# Reading a nanobody interface on a valyl-tRNA synthetase arm

The surface this nanobody covers is helical and mixes acidic side chains with hydrophobic ones. It belongs to a valyl-tRNA synthetase tRNA-binding arm domain-containing protein from the Terrabacteria group. All structures and binding outcomes here are computed, not measured.

Target sequence: MLFMDRAELERELDRLKEELEDIKLERYFMLEKTSIHVPGHLRNKYDKEIGKIENRIEKVETELSLLL

Starting nanobody: QVQLVESGGGSVQAGGSLRLSCAASGNTYRIRIVGWFRQGPGKEREGVASINKLTGITYYTDSVKGRFTISQDNAKNTIYLQMNSLKPEDTAMYFCAGARPVRTPEEFFRNVDYWGRGTQVTVSS

This is the structural model for those sequences.
């Protein structure tokens, strides 16, 4: 991770929250709105990517808390 | 701002092959579906192929199935369209397109958020 100032971290946090919203909605459509069995490897891909985004959000939030 | 830049167009004899590239730059974090449209002389623009960058699920219009292959290189933020067994009917301006997540690849062809400027493909008999 590059060193980022507070404004850059806040923008990154906003982008990550948007990405999280997008992928959760995509996962919902895949699992809830399809009439066809979803292969387990696709579910795992969504869960893994969601986890990466959540971990990145946690790291950015921690960095923001330390900038005072 | 998102920019999509196509390359690899040109002229080729029928039966030949071309590979198109589409490089994405700028704030591309929300682009999930990418793909290709084409517009032939005097025709409406039509969808050709798409790919979901996360799942790898692809779609092809019937007229190109078995001849065209869409692929991606996520490290380069680039998608490709390998066009084999080209026919004069494939002559068109080819456009790269990108969209936020959609439920099915067919929905991509109705819900494009970003367009490239196009690259010409001409197939001579």
């Amino acid at each position: 991770m590059l060193f980022m100032d507070r404004a850059e971290l806040e923008r990154e946090l906003d982008r990550l929250k948007e990405e999280l919203e997008d992928i959760k909605l995509e996962r919902y459509f895949m699992l809830e709105k399809t009439s066809i069995h979803v292969p387990g490897h696709l579910r795992n891909k969504y869960d893994k990517e969601i986890g990466k985004i959540e971990n990145r959000i946690e790291k950015v939030e921690t960095e923001l808390s330390l900038l005072l | 701002q998102v920019q999509l830049v196509e390359s690899g167009g040109g002229s080729v004899q029928a039966g030949g092959s071309l590979r198109l590239s589409c490089a994405a730059s700028g704030n591309t974090y929300r682009i999930r579906i990418v793909g290709w449209f084409r517009q032939g002389p005097g025709k409406e623009r039509e969808g050709v192929a798409s790919i979901n960058k996360l799942t790898g699920i692809t779609y092809y219009t019937d007229s190109v199935k078995g001849r065209f292959t869409i692929s991606q290189d996520n490290a380069k933020n680039t998608i490709y369209l390998q066009m084999n067994s080209l026919k004069p009917e494939d002559t068109a301006m080819y456009f790269c397109a990108g969209a936020r997540p959609v439920r099915t690849p067919e929905e991509f062809f109705r819900n494009v958020d970003y367009w490239g400027r196009g690259t010409q493909v001409t197939v001579s008999s």

Residues are numbered sequentially along each chain, not by an antibody scheme. Every mutant is made from the best design so far and compared with it.

## I31V and N52I

In the binder, I31 of CDR1 makes no steady target contact, while N52 of CDR2 hydrogen-bonds to target E26. Do I31V and N52I together reduce predicted affinity?

No, they raise it, and both are carried forward. V31 stays out of contact, and I52 packs on target M30. Binder L54 also gains target I23, and binder P101 gains target L25. Extra hydrophobic packing may outweigh the lost hydrogen bond, but neither mutation is tested alone.

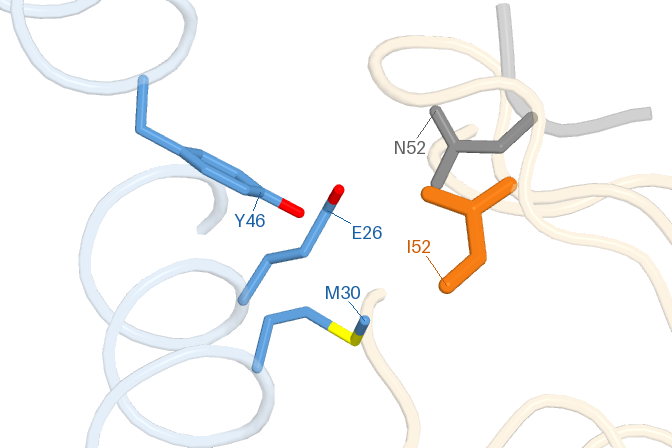
N52I near target E26, M30 and Y46, with the old side chain gray, the new one orange and target residues blue. Only one of the repeated predictions is pictured each time, with dashes for its possible hydrogen bonds; the text goes by what most predictions agree on, which may be fewer bonds.

## P101Y

Binder P101, in CDR3, rests on target D22 and L25. What effect does P101Y have on predicted affinity?

It decreases, so proline stays. Y101 keeps L25 but loses D22, which binder R100 now touches. A bulky ring may fit here less well than compact proline, which also restrains the loop.

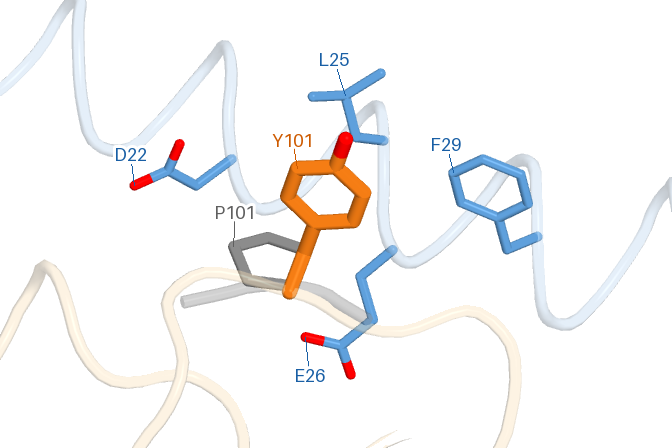
P101Y with target D22, L25, E26 and F29.

## R32K

Binder R32, in CDR1, lies against target D22, I23 and E26 and forms a salt bridge with E26. Is R32K a predicted upgrade?

No, it is a large downgrade and is dropped. K32 still touches D22 but leaves I23 and E26, pairing with target E19 instead. Binder P101 also loses target L25. Positive charge alone seems insufficient: arginine's reach and broad tip probably matter.

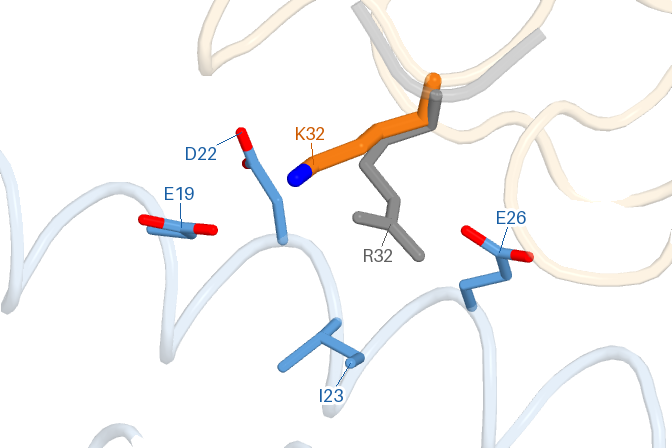
R32K with target E19, D22, I23 and E26.

## P101F

Binder P101 still contacts target D22 and L25. Does P101F lower predicted affinity?

Yes, and it is not kept. F101 touches only L25. Phenylalanine fares like tyrosine, suggesting that tyrosine's hydroxyl is not the main problem.

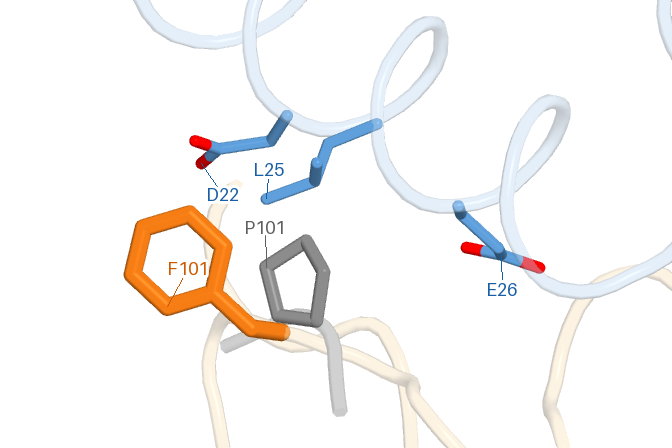
P101F with target D22, L25 and E26.

## L54P

Binder L54, in CDR2, nestles among target I23, K45, Y46 and E49. How does L54P affect predicted affinity?

It falls sharply, and leucine stays. The mutant has no reliably modelled placement on the target. Proline probably fills too little of this pocket and may distort the loop.

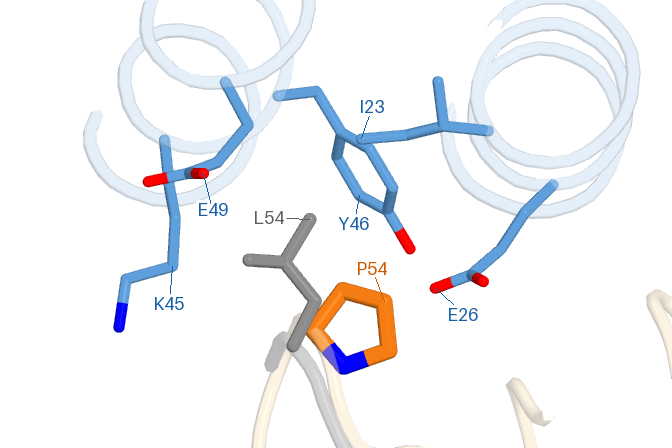
L54P, overlaid on the earlier design's pose, with target I23, E26, K45, Y46 and E49.

## R32N and P101K

Binder R32 touches target D22 and I23 and bridges to E26, while binder P101 touches D22 and L25. Are R32N and P101K a predicted upgrade?

No, they are a large downgrade, and both are discarded. The binding arrangement becomes uncertain. Asparagine cannot form the salt bridge and lysine lacks proline's rigidity, but this pair cannot separate those effects.

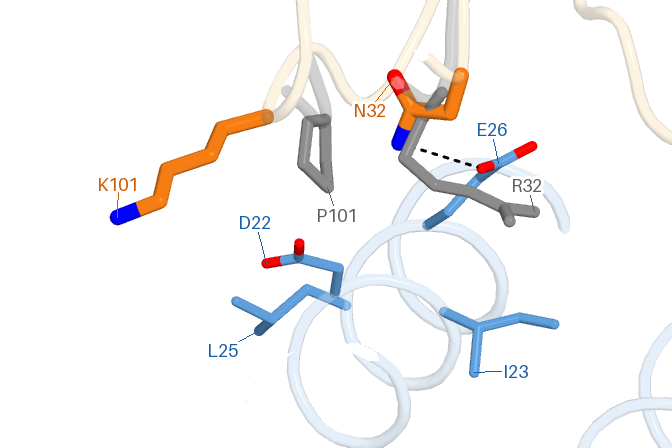
R32N and P101K with target D22, I23, L25 and E26.

## P101K

This mutant changes only binder P101, the residue against target D22 and L25. Does P101K reduce predicted affinity?

Yes, greatly, so it is rejected. Again no convincing complex emerges, so P101K is damaging even without R32N. Nearby acidic residues apparently cannot compensate for losing proline's shape.

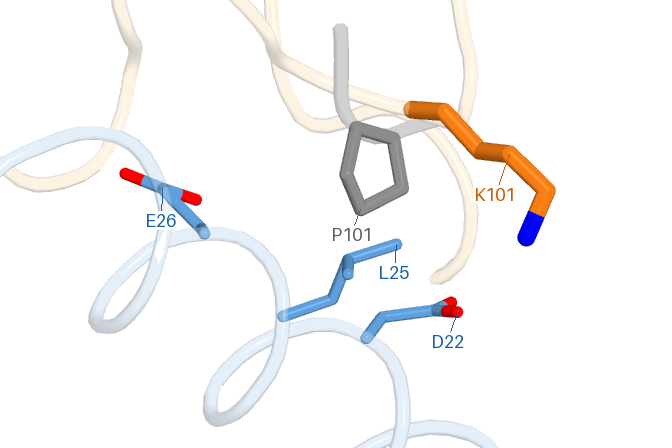
P101K with target D22, L25 and E26.

## L54F

Binder L54 occupies the pocket lined by target I23, K45, Y46 and E49. What does L54F do to predicted affinity?

It increases, and this mutant becomes the best design so far. F54 touches the same residues. Its larger, flat ring plausibly fits more snugly against Y46, I23 and the hydrocarbon portions of K45 and E49.

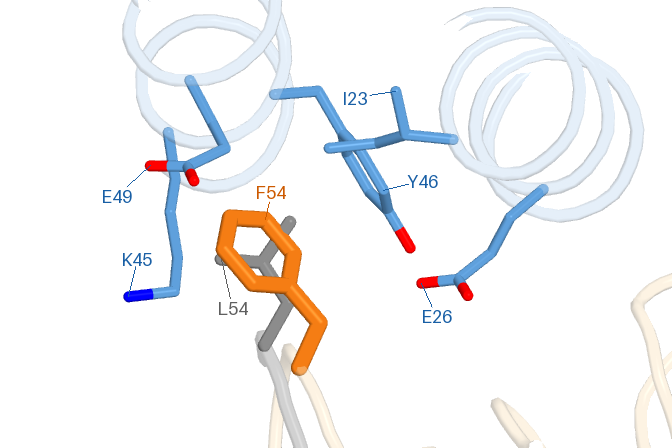
L54F with target I23, E26, K45, Y46 and E49.

## F54Y

Binder F54 now contacts target I23, K45, Y46 and E49. Is F54Y a predicted upgrade?

No, it is a large downgrade, so phenylalanine stays. Y54 keeps K45, Y46 and E49 and hydrogen-bonds to the K45 backbone, but loses I23. Binder Y29 also loses target E19. Accommodating the hydroxyl may displace the ring, costing more than the new bond returns.

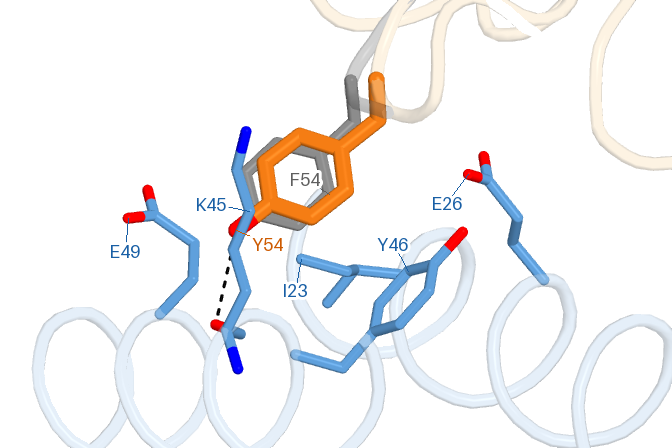
F54Y with target I23, E26, K45, Y46 and E49.

## P101F with F54 in place

In the best design so far, binder P101 touches target D22, L25 and E26. Does P101F reduce predicted affinity in this setting?

Yes, and proline is retained. F101 holds L25 and reaches target F29 but gives up D22 and E26. The aromatic contact apparently does not replace proline's fit against the helix.

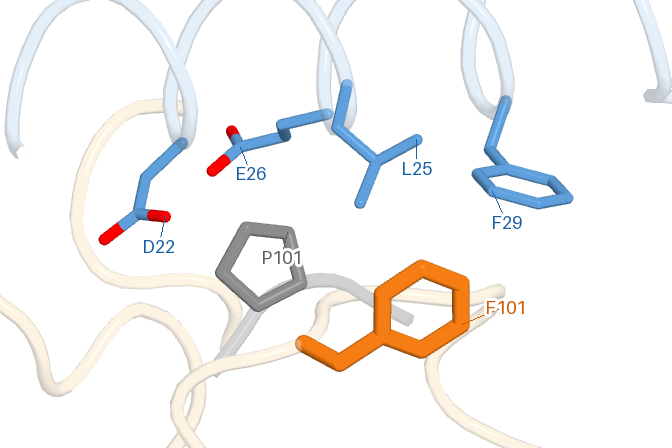
P101F with target D22, L25, E26 and F29.

## R32Y

Binder R32 packs against target D22 and I23 and pairs with E26. How does R32Y change predicted affinity?

It decreases, and arginine stays. Y32 lies against target E26 and M30, without the salt bridge or the D22 and I23 contacts. As with lysine, the replacement seems unable to combine arginine's packing and charge pairing.

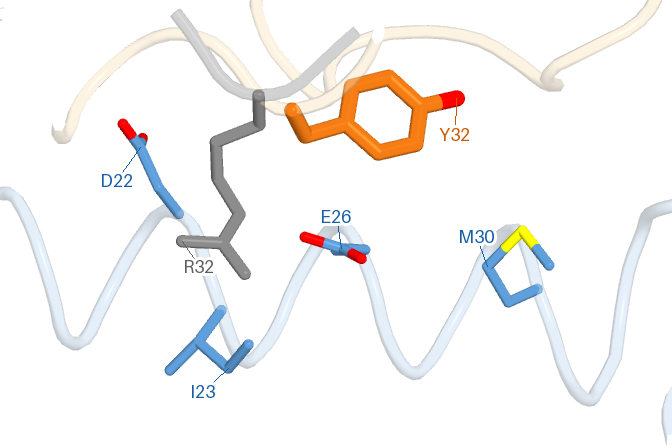
R32Y with target D22, I23, E26 and M30.

## F54V

The ring of binder F54 sits against target I23, K45, Y46 and E49. Is F54V a predicted upgrade?

No, it is a large downgrade and is set aside. V54 packs only on Y46, although it makes a backbone hydrogen bond to K45. Valine is hydrophobic but probably too short to span the pocket.

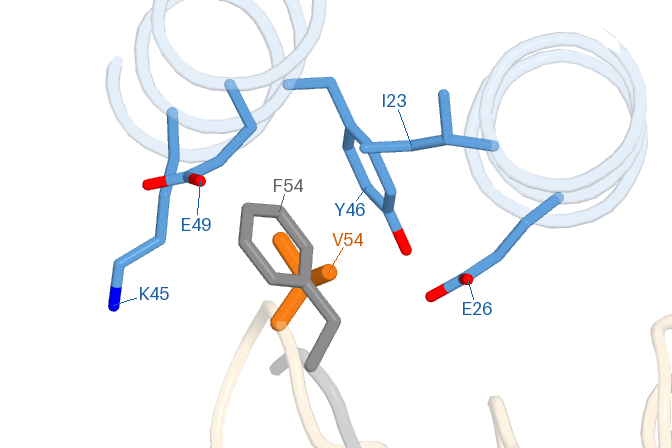
F54V with target I23, E26, K45, Y46 and E49.

## Y29F and T55I

Binder Y29, in CDR1, touches target R15, E18 and E19 and hydrogen-bonds to E18. Binder T55, in CDR2, touches target L42 and Y46. Do Y29F and T55I reduce predicted affinity?

No, they leave it about the same, and neither is adopted. The binder's F29 retains only R15, while I55 keeps both contacts and adds target M30. A loss and a gain may cancel, or both may matter little.

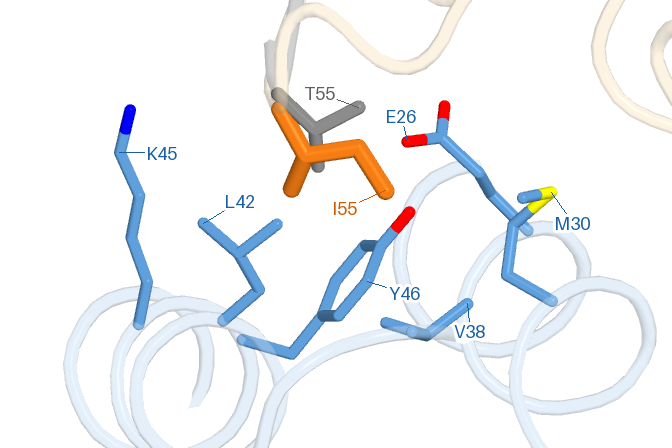
T55I with target E26, M30, V38, L42, K45 and Y46.

## F54W

Binder F54 remains in contact with target I23, K45, Y46 and E49. What is the effect of F54W on predicted affinity?

It decreases, so F54 is kept. W54 touches the same residues, but binder Y29 loses target E19 and binder P101 loses target E26. The larger ring may nudge the other loops out of position.

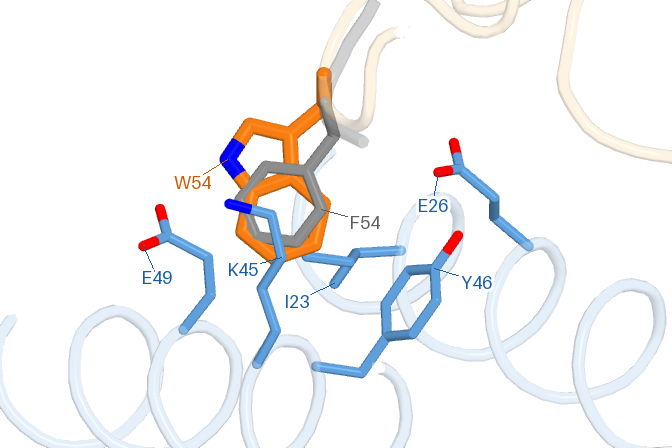
F54W with target I23, E26, K45, Y46 and E49.

## R30F and F54Y

Binder R30, in CDR1, packs on target E18 and forms salt bridges with E18 and D22. Binder F54 fills the pocket at target I23, K45, Y46 and E49. Are R30F and F54Y a predicted upgrade?

No, they are a large downgrade, and neither is kept. The mutant cannot be placed on the target with confidence. Removing the salt bridges may hurt, but F54Y alone is already very unfavorable, so R30F's share is unclear.

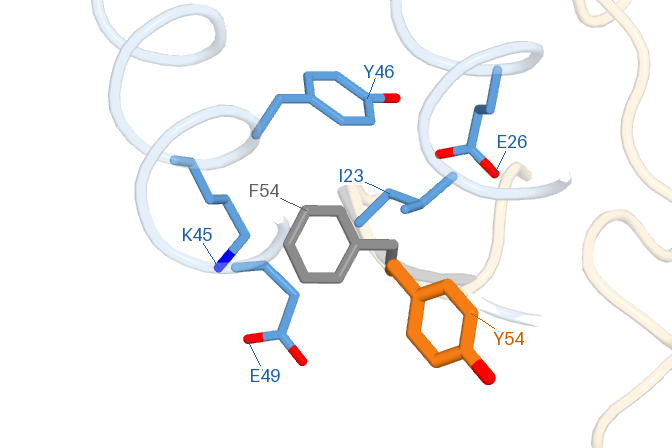
F54Y, overlaid on the earlier design's pose, with target I23, E26, K45, Y46 and E49.

## R30D and R103W

Binder R30 pairs with target E18 and D22, and binder R103, in CDR3, rests on target F29. Do R30D and R103W lower predicted affinity?

Yes, and both are dropped. D30 puts a negative charge near E18 and D22, W103 still touches target F29, and binder Y29 loses target E19. Repulsion is a likely cause, though the mutations are not tested separately.

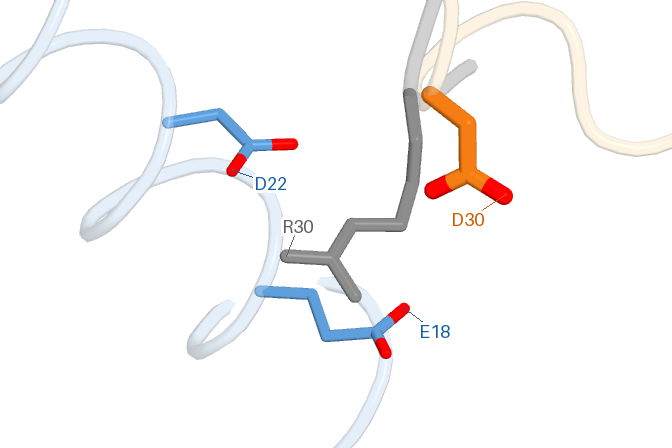
R30D with target E18 and D22.

## I33T and A99S

Neither binder I33, in CDR1, nor binder A99, in CDR3, contacts the target steadily. How do I33T and A99S affect predicted affinity?

It increases, and both are carried forward. Neither new residue makes steady contact, but binder F54 gains a backbone hydrogen bond to target K45. The loops may settle differently, though the contacts do not clearly explain the gain or credit either mutation.

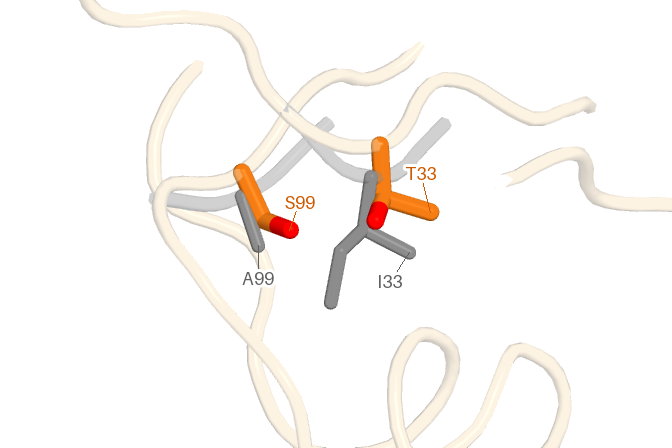
I33T and A99S, with no target residue close enough to be drawn.

## The final design

The best design overall carries I31V, I33T, N52I, L54F and A99S. It is predicted to bind far better than the starting nanobody, with a confidently modelled interface.

Final sequence: QVQLVESGGGSVQAGGSLRLSCAASGNTYRVRTVGWFRQGPGKEREGVASIIKFTGITYYTDSVKGRFTISQDNAKNTIYLQMNSLKPEDTAMYFCAGSRPVRTPEEFFRNVDYWGRGTQVTVSS

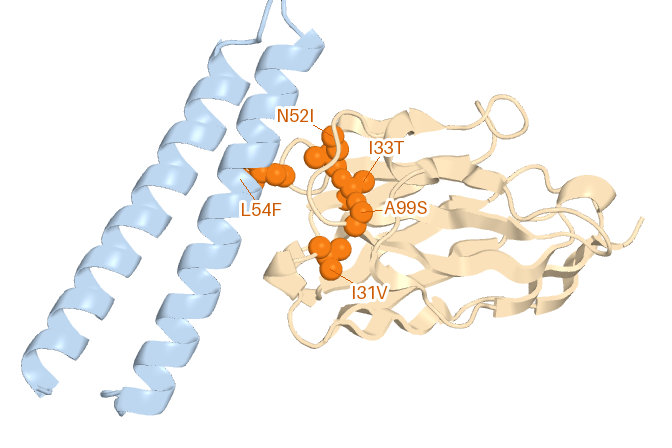
The final complex, with the target pale blue, the binder pale orange and side chains that differ from the start as orange spheres.

## What this target wants from a binder

The predictions favor phenylalanine at binder position 54, in the pocket formed by target I23, K45, Y46 and E49. Leucine and tryptophan do less well, and valine, proline and tyrosine do far worse.

Along the target's acidic stretch, they favor arginine at binder position 32, paired with E26, over lysine or tyrosine. Binder R30 bridges to target E18 and D22, and binder R100 also pairs with D22 in the final design. An acidic residue at binder position 30 looks best avoided, although that evidence comes from a double mutant.

At binder position 101, the predictions favor compact proline against target D22, L25, E26 and F29, and disfavor aromatics and especially lysine. Binder Y29, T55 and R103 complete the interface, with less certain preferences. Finally, the favored design includes V31, T33, I52 and S99, none with steady target contact in the final model, so loop residues behind the interface also deserve attention.